# Substitutions in an antibody Fv against a bacterial DUF1905 domain-containing protein

The target was a bacterial DUF1905 domain-containing protein: MFVFDAELWIWDARRMDTWTFVTLPGDVSDEIRDLATPGAGFGSVKVRAGVGSSRWSTSVFPDKASGCYVLPVKAAIRKKEGVGPGDMIEVTVEVV

The starting Fv, with its heavy and light chains each numbered sequentially: VH: QITLKESGPTLVKPTQTLTLTCTVSGFSLTLYNMHWIRQPPGKALEWLGVISFYGDTSYNAAFMSRLTITKDNSKNQVVLTMNNMDPVDTATYYCARADIDDEAMDYWGQGTLVTVSS VL: DIQMTQSPSSLSASVGDRVTITCKASQDIFDFLAWYQQKPGKAPKLLIYDATTRATGVPDRFSGSGYGTDFTFTISSLQPEDIATYFCQQSFLDVYTFGQGTKLEIK

Predicted starting complex, target first:
Amino acid sequence: MFVFDAELWIWDARRMDTWTFVTLPGDVSDEIRDLATPGAGFGSVKVRAGVGSSRWSTSVFPDKASGCYVLPVKAAIRKKEGVGPGDMIEVTVEVV
Amino acid sequence: QITLKESGPTLVKPTQTLTLTCTVSGFSLTLYNMHWIRQPPGKALEWLGVISFYGDTSYNAAFMSRLTITKDNSKNQVVLTMNNMDPVDTATYYCARADIDDEAMDYWGQGTLVTVSS
Amino acid sequence: DIQMTQSPSSLSASVGDRVTITCKASQDIFDFLAWYQQKPGKAPKLLIYDATTRATGVPDRFSGSGYGTDFTFTISSLQPEDIATYFCQQSFLDVYTFGQGTKLEIK
């Protein structure tokens, strides 16, 4: 189980249907990479994510620009938790 | 308005290579994973493979030796290439997009029937 | 590979009946499971994702439950328009295996 603070950010602010992500810290990303199954699938890692009272199953994806994983946070989760782009939030991630 | 449309030949001879194109609109291929699925007449859905929003691929082991999925984000196109077609490959071929969060296939094309016969 | 086994292969029920379809995974897939409806001649339609969450616009009579290896799809009160084949599908290992399907007919 990893717990960290991260800023919500928008993948492409020009699009209304775009994704909002958090970037996992470098040290958390390195540990997740070490836990990942080599050669399985296409580099994403299945996780159990948490923000506030919300818990859900999803994937984290490698982001080549940062060298870190990114976690998508759906609009429904953001609305329920009252958070949006630019907010610093506490995130929990558990590799499954 | 989200649409996916499969296009390509509807009749292919045994040993030939099948190329199908999925043309999408209403969303960006940089934001979704794209799948190919087939269904032989009267039979179950059979997953073929996926290309991620980052361009990585994963294939069904039964097909990986003759299957390639590529995409062109700027053309809104995802392409399935399947070598050495056989009459048992006769099926309706679907493309589908998947949300990267839950990986559920929320929009599908109408499908295209591909018949493999001499 | 993760195998998905659905039960039953087919069933017939009356309008208003509660219908239950099960799906069993060959290994733990947590809640990485979806249910699809396919009406004759049409592409599949997503009904349930994350094992229990209804997709947008899906009627309340459709529900899913389960975690791990054993999953259940329920139609609380069967309607005439629910004639279809239903498929489960796992997404845990980026190899997206479908169940063999359950054909539902209305008596």

All structures and binding effects described here were predicted by computation, and none was measured.

## 1. Heavy Y54V + heavy I100W

Computed binding went down with heavy Y54V + heavy I100W, so the starting design remained the template, the best design so far. Heavy Y54 in CDR-H2 had rested against target P62, and heavy I100 in CDR-H3 against target W19, F21, F61 and P72. The candidate could not be placed reliably on the target, leaving its contacts unknown. Valine may have been too short, or tryptophan too bulky.

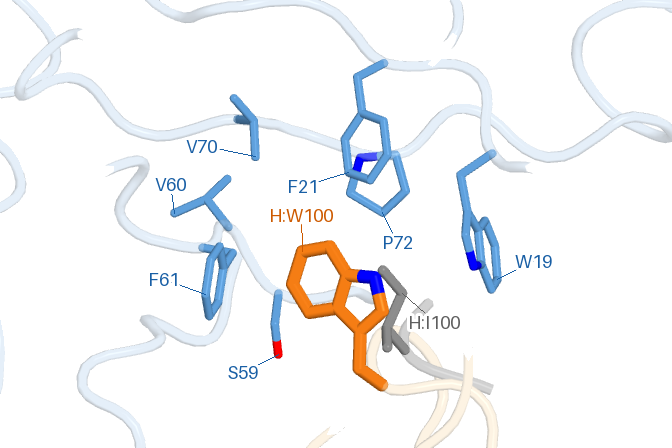
Heavy I100W, with the old side chain gray, the new one orange, and target residues including W19, F21, F61 and P72 blue. Dashes in these pictures mark polar contacts in a single prediction; the text follows the consensus of the predictions, so the two can differ.

## 2. Heavy Y54E + light Y96R

Heavy Y54E + light Y96R also lowered computed binding. The glutamate exchanged contact with target P62 for W11 and lay near the acidic target D63. In CDR-L3, light Y96 had only grazed target F42 and K46, and arginine put a positive charge beside that lysine. Repulsion at either site could explain the decline.

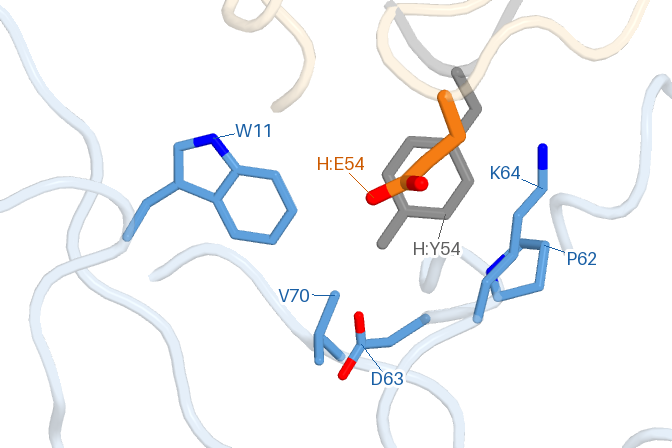
Heavy Y54E beside target W11, P62, D63 and K64.

## 3. Light F32W

With light F32W, computed binding went up, and this candidate became the template. The CDR-L1 ring still lay against target K46 and S57, though no longer against V96. Light F92 gained a backbone hydrogen bond to target K46, while heavy D101 lost its contact with target W19 and its backbone bond to T58. The broader indole may have fitted this surface better, but the mixed contact changes did not establish why.

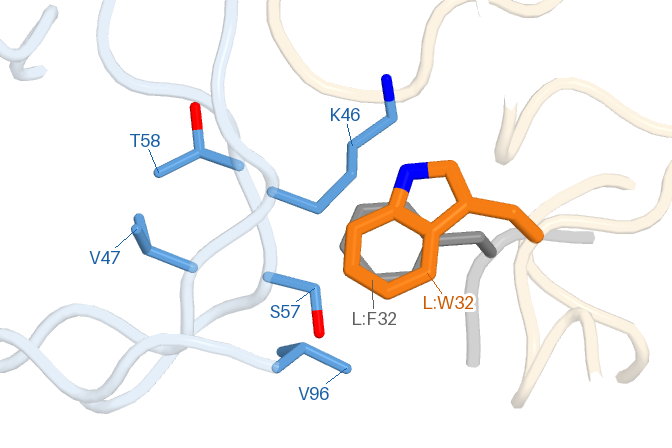
Light F32W with target K46, S57, T58 and V96.

## 4. Heavy F53W

Heavy F53W left computed binding about level and was not kept. In CDR-H2, tryptophan retained phenylalanine's contacts with target F21 and F61 and also reached W11. Heavy Y54 gained a hydrogen bond to the target F42 backbone, but the bonds from heavy E103 to target S59 and light F92 to target K46 disappeared. The gains and losses may have cancelled.

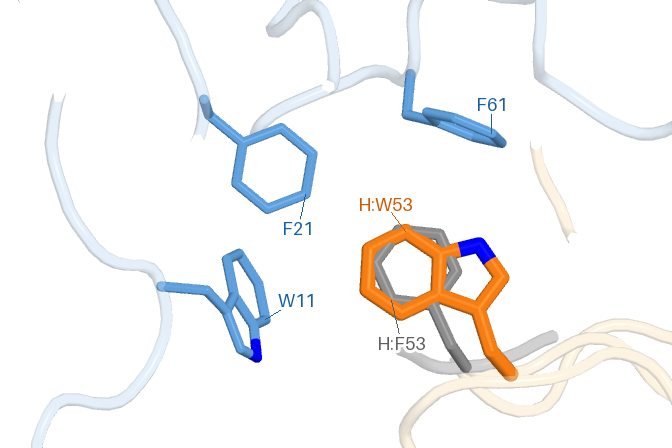
Heavy F53W near target W11, F21 and F61.

## 5. Heavy A98L + heavy D101E

Computed binding rose with heavy A98L + heavy D101E, and both CDR-H3 substitutions were carried forward. Heavy D101 had formed a hydrogen bond to target T58 and a salt bridge to K74. The longer glutamate instead lay along target W19, P72 and K74, while light D50 picked up a salt bridge to that lysine.

The extra methylene plausibly improved packing while keeping a negative charge nearby. Heavy position 98 had no lasting target contact in either form, but leucine could have shaped the loop, so the credit could not be assigned.

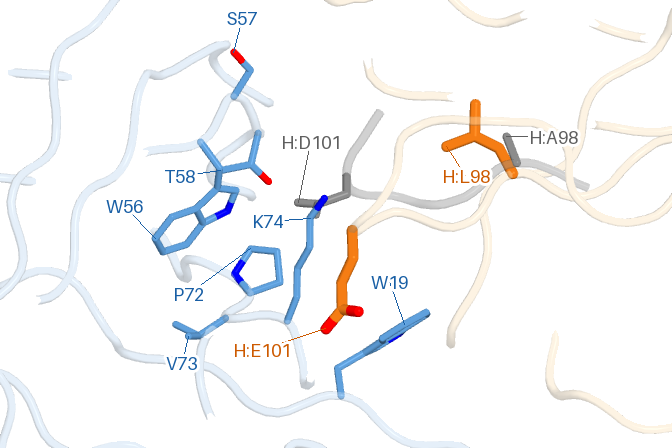
Heavy A98L + heavy D101E with target W19, T58, P72 and K74.

## 6. Heavy E101M + light W32F

Heavy E101M + light W32F sent computed binding sharply down. Methionine still met target W19 and P72 but lost K74, and heavy L31 lost its backbone hydrogen bond to target W19. Light F32 touched the same residues as the tryptophan had. Removing an acid beside a lysine probably hurt, although this candidate also reversed an earlier favorable substitution.

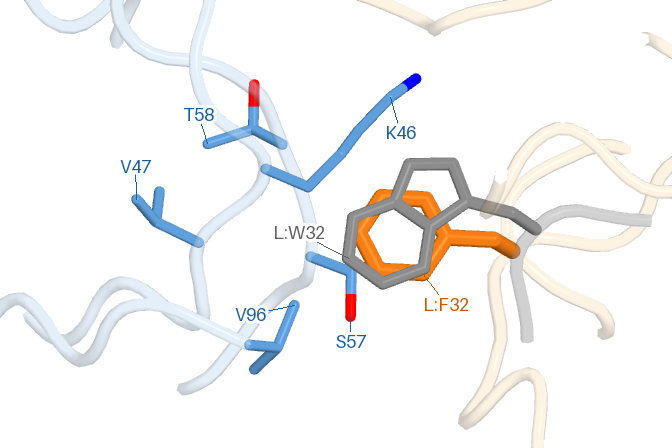
Light W32F against target K46, S57, T58 and V96.

## 7. Heavy E103T

On its own, heavy E103T caused a large drop in computed binding. This CDR-H3 glutamate had made a salt bridge to target K46 and a hydrogen bond to S59, whereas the short, neutral threonine held no stable contact. Hydrogen bonds from heavy L31 to target W19 and light D31 to target S57 also vanished, suggesting that the glutamate helped anchor the wider interface.

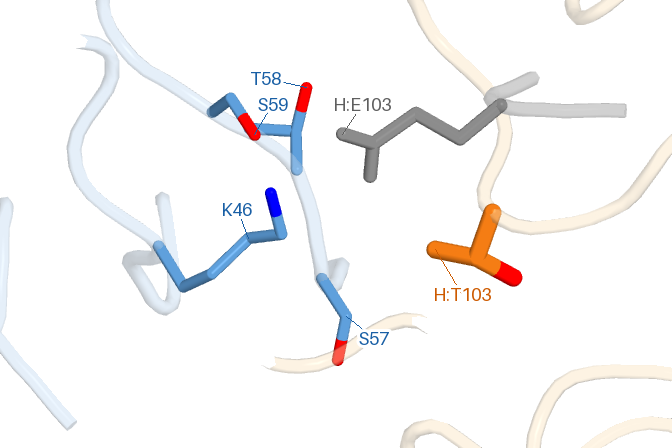
Heavy E103T facing target K46, S57, T58 and S59.

## 8. Heavy E101Y + light W32H

Computed binding fell with heavy E101Y + light W32H. Tyrosine kept glutamate's packing partners, added target V73, and formed hydrogen bonds to target R78 and the T20 backbone. The smaller histidine, however, retained only target S57, giving up K46, T58 and V96. The lost light-chain packing, the lost heavy-chain charge, or both apparently outweighed the new contacts.

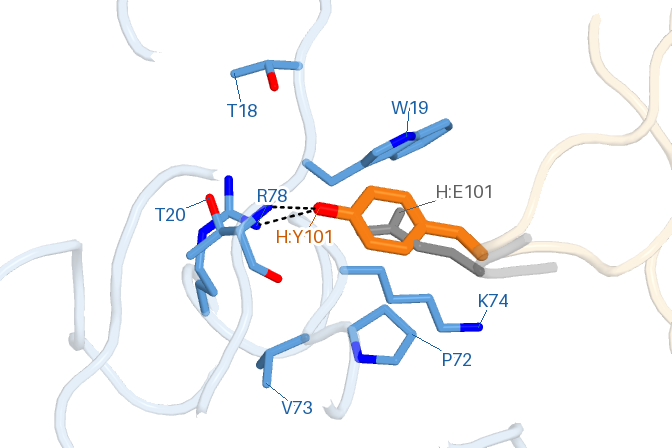
Heavy E101Y among target W19, T20, P72, V73, K74 and R78.

## 9. Light Y49S

Light Y49S made essentially no difference to computed binding, and the template stood. This framework tyrosine had merely brushed target K74, and serine made no persistent contact. A ring so marginal to the interface probably had little to contribute.

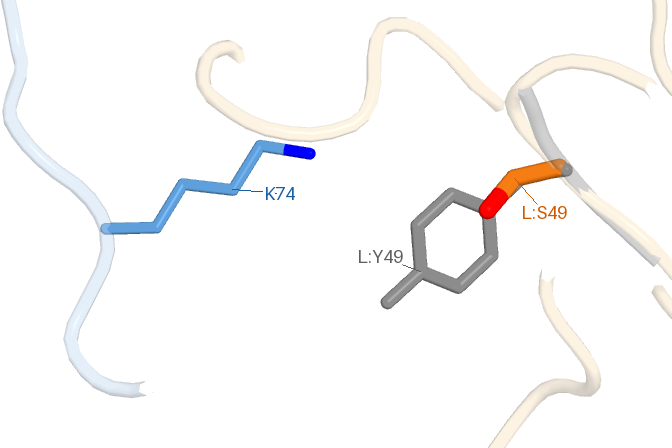
Light Y49S near target K74.

## 10. Heavy L31D + light F30Y

Heavy L31D + light F30Y raised computed binding and became the new template. In CDR-H1, leucine had leaned on target W11, D17 and W19. Aspartate kept the packing and backbone hydrogen bond with target W19, and added hydrogen bonds to W11 and T18 and a salt bridge to R15. Neighboring heavy T30 gained a backbone bond to target W11.

In CDR-L1, light Y30 touched target V96 just as phenylalanine had. The contacts therefore pointed to aspartate satisfying polar groups that leucine could not, though neither substitution was tested alone.

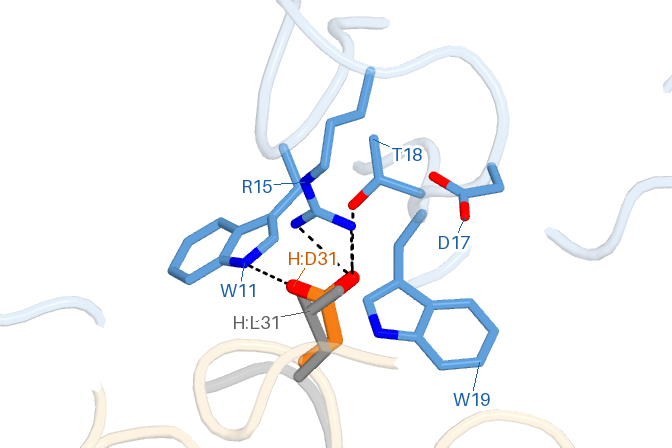
Heavy L31D with target W11, R15, D17, T18 and W19.

## 11. Heavy F53W

On the updated template, heavy F53W brought computed binding down. Phenylalanine now already reached target W11 and F61, so tryptophan added no partner. Meanwhile, heavy T30 lost its backbone bond to target W11, and heavy D56 its salt bridge to target K64. The larger ring may have displaced its neighbors, making a previously neutral substitution costly in this setting.

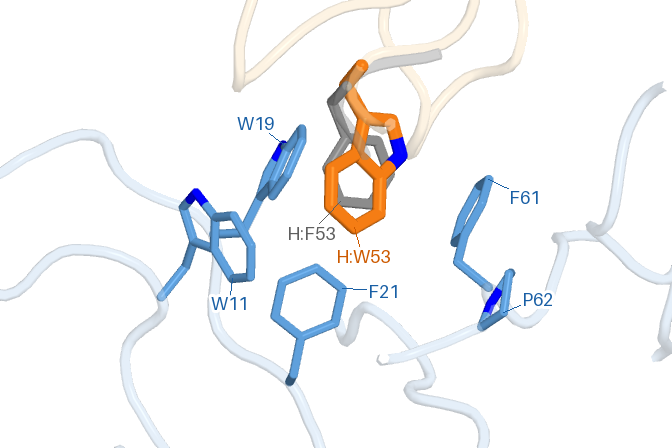
Heavy F53W beside target W11, W19, F21, F61 and P62.

## 12. Light F92R + light Y96P

Computed binding dropped steeply with light F92R + light Y96P, both in CDR-L3. Light F92 had lain against target K46 and V96, which arginine scarcely reached, and a positive side chain was probably a poor neighbor for the lysine. Light position 96 had no stable contact before or after, but proline may have distorted the loop. Backbone bonds from heavy T30 and D31 to the target were lost too.

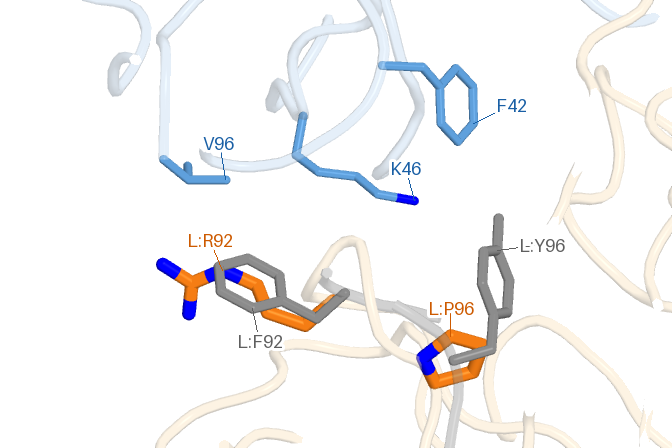
Light F92R + light Y96P with target F42, K46 and V96.

## 13. Heavy T30R + heavy F53W

The candidate carrying heavy T30R + heavy F53W went down in computed binding. In CDR-H1, arginine lost threonine's backbone bond to target W11 and only skimmed that residue. Tryptophan added contact with target W19, but the bridge from heavy D56 to target K64 broke again. Heavy F53W alone had cost both of these bonds, so arginine's share was unclear.

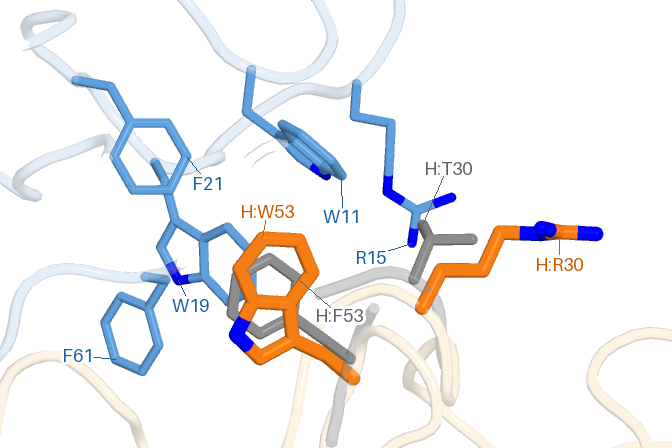
Heavy T30R + heavy F53W near target W11, R15, W19 and F61.

## 14. Heavy I100F + heavy E101W

A large fall in computed binding followed heavy I100F + heavy E101W. Phenylalanine kept target W19 and F61 but lost F21, while tryptophan kept target W19 and P72 but lost K74. The backbone bonds from heavy T30 and D31 also disappeared. Adjacent bulky rings may have fitted this surface poorly, and the pair also removed an acid from beside the target lysine.

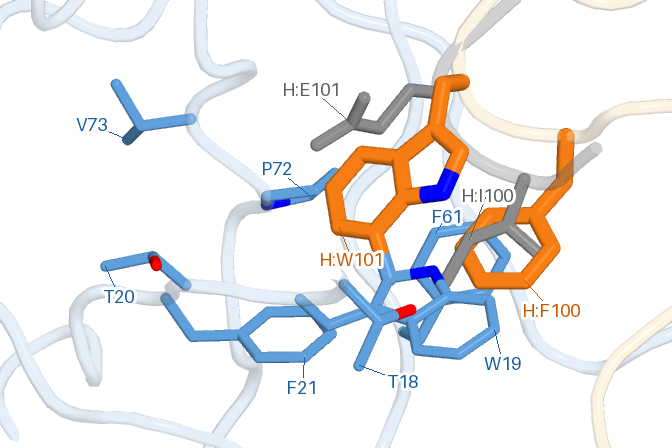
Heavy I100F + heavy E101W against target W19, F21, F61 and P72.

## 15. Heavy D102N + light Y96R

Heavy D102N + light Y96R drove computed binding far down. In CDR-H3, neutral asparagine gave up aspartate's salt bridge to target K74. Light R96 again put a positive charge near target K46, where tyrosine had made no lasting contact. Both substitutions made the binder more positive opposite target lysines, a likely cause, although CDR-H1 backbone bonds were also lost.

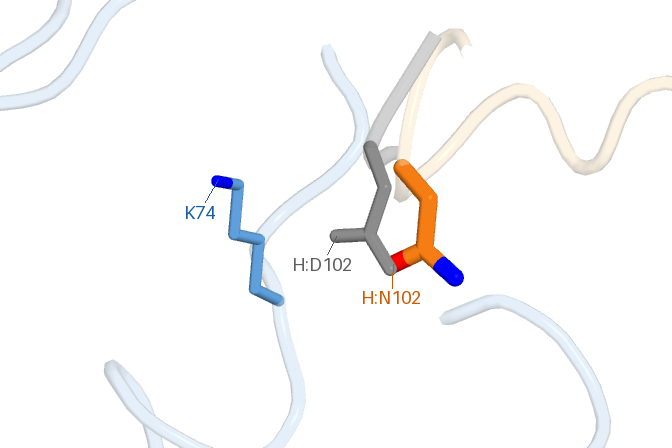
Heavy D102N beside target K74.

## 16. Heavy D99N

Computed binding held steady with heavy D99N, which was not adopted. Both aspartate and asparagine made only glancing contact with target W19. This CDR-H3 acid had no salt bridge to the target, which probably explained why its charge was dispensable.

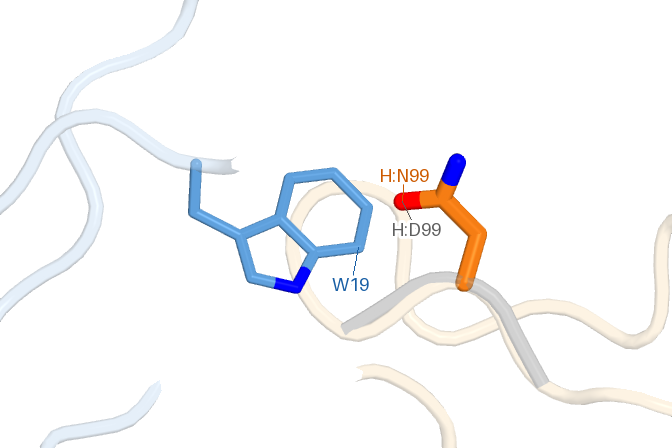
Heavy D99N near target W19.

## 17. Heavy E103Q

Heavy E103Q reduced computed binding. Glutamine settled against target T58, without glutamate's salt bridge to K46 or hydrogen bond to S59. Because the two side chains are nearly the same size, the result suggested that charge itself mattered here. The decline was milder than with threonine, perhaps because glutamine still reached the target, though the templates differed.

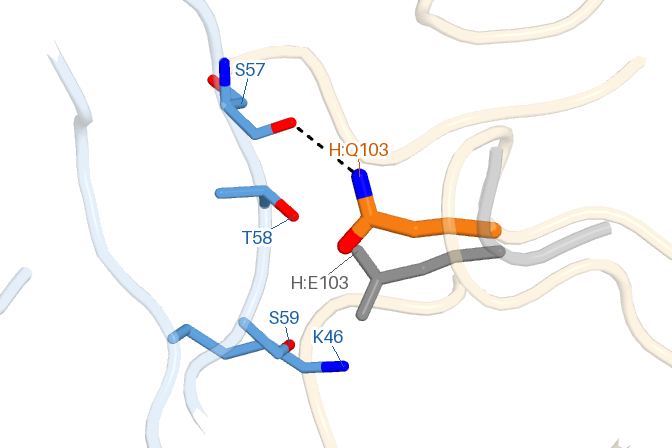
Heavy E103Q with target K46, S57, T58 and S59.

## 18. Heavy D102W + light D50H

With heavy D102W + light D50H, computed binding went down, and the template was retained. Heavy D102 and light D50, in CDR-L2, had each formed a salt bridge to target K74. Tryptophan found no stable partner, and histidine touched target S57 instead. Stripping these acids from around the lysine was the likely cost.

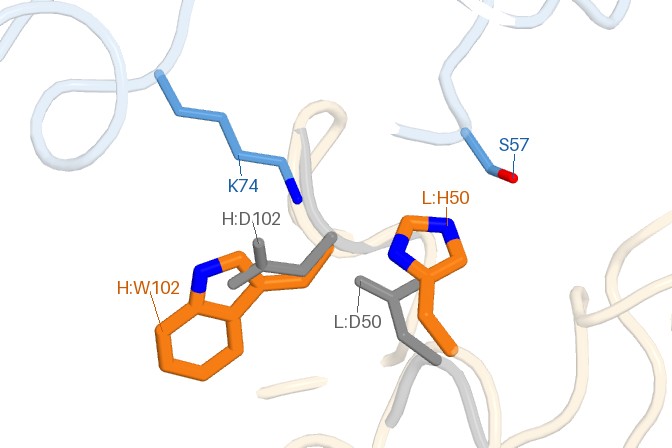
Heavy D102W + light D50H near target S57 and K74.

## The final design and what the target favors

The best design was candidate 10, which carried heavy L31D + A98L + D101E and light F30Y + F32W. Its computed binding was far above that of the starting Fv, and its interface was predicted with confidence.

Final sequence: VH: QITLKESGPTLVKPTQTLTLTCTVSGFSLTDYNMHWIRQPPGKALEWLGVISFYGDTSYNAAFMSRLTITKDNSKNQVVLTMNNMDPVDTATYYCARLDIEDEAMDYWGQGTLVTVSS VL: DIQMTQSPSSLSASVGDRVTITCKASQDIYDWLAWYQQKPGKAPKLLIYDATTRATGVPDRFSGSGYGTDFTFTISSLQPEDIATYFCQQSFLDVYTFGQGTKLEIK

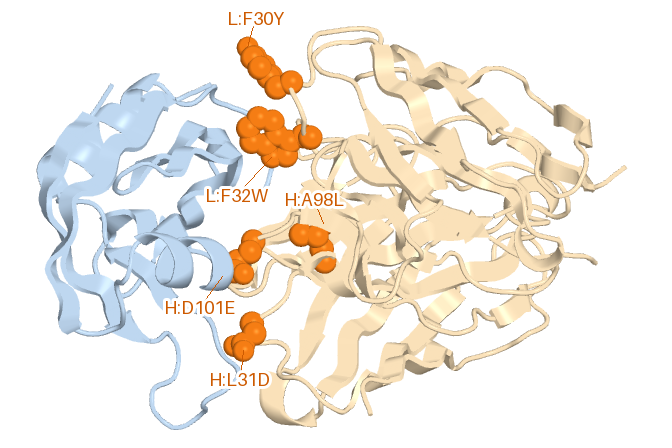
The whole final complex, with the target pale blue, the binder pale orange, and side chains that differ from the start as orange spheres.

The predictions favored acids placed opposite the target's basic residues. The clearest case was heavy E103 facing target K46. Heavy E101, heavy D102 and light D50 around target K74, and heavy D31 beside target R15, fitted the same pattern, though their evidence came from paired substitutions.

For packing, the predictions favored tryptophan at light 32 and phenylalanine at heavy 53. Paired substitutions also supported keeping heavy I100 against target W19, F21 and F61, heavy Y54 against target F42 and P62, and light F92 against target K46 and V96. Heavy D99 and light Y49 tolerated the substitutions tried.

The predictions argued against neutralizing salt-bridging acids, placing arginine near target K46 or glutamate near target D63, and introducing larger rings at heavy 53, 100 or 101. Matching charge and size appeared to matter more than simply touching more of the target.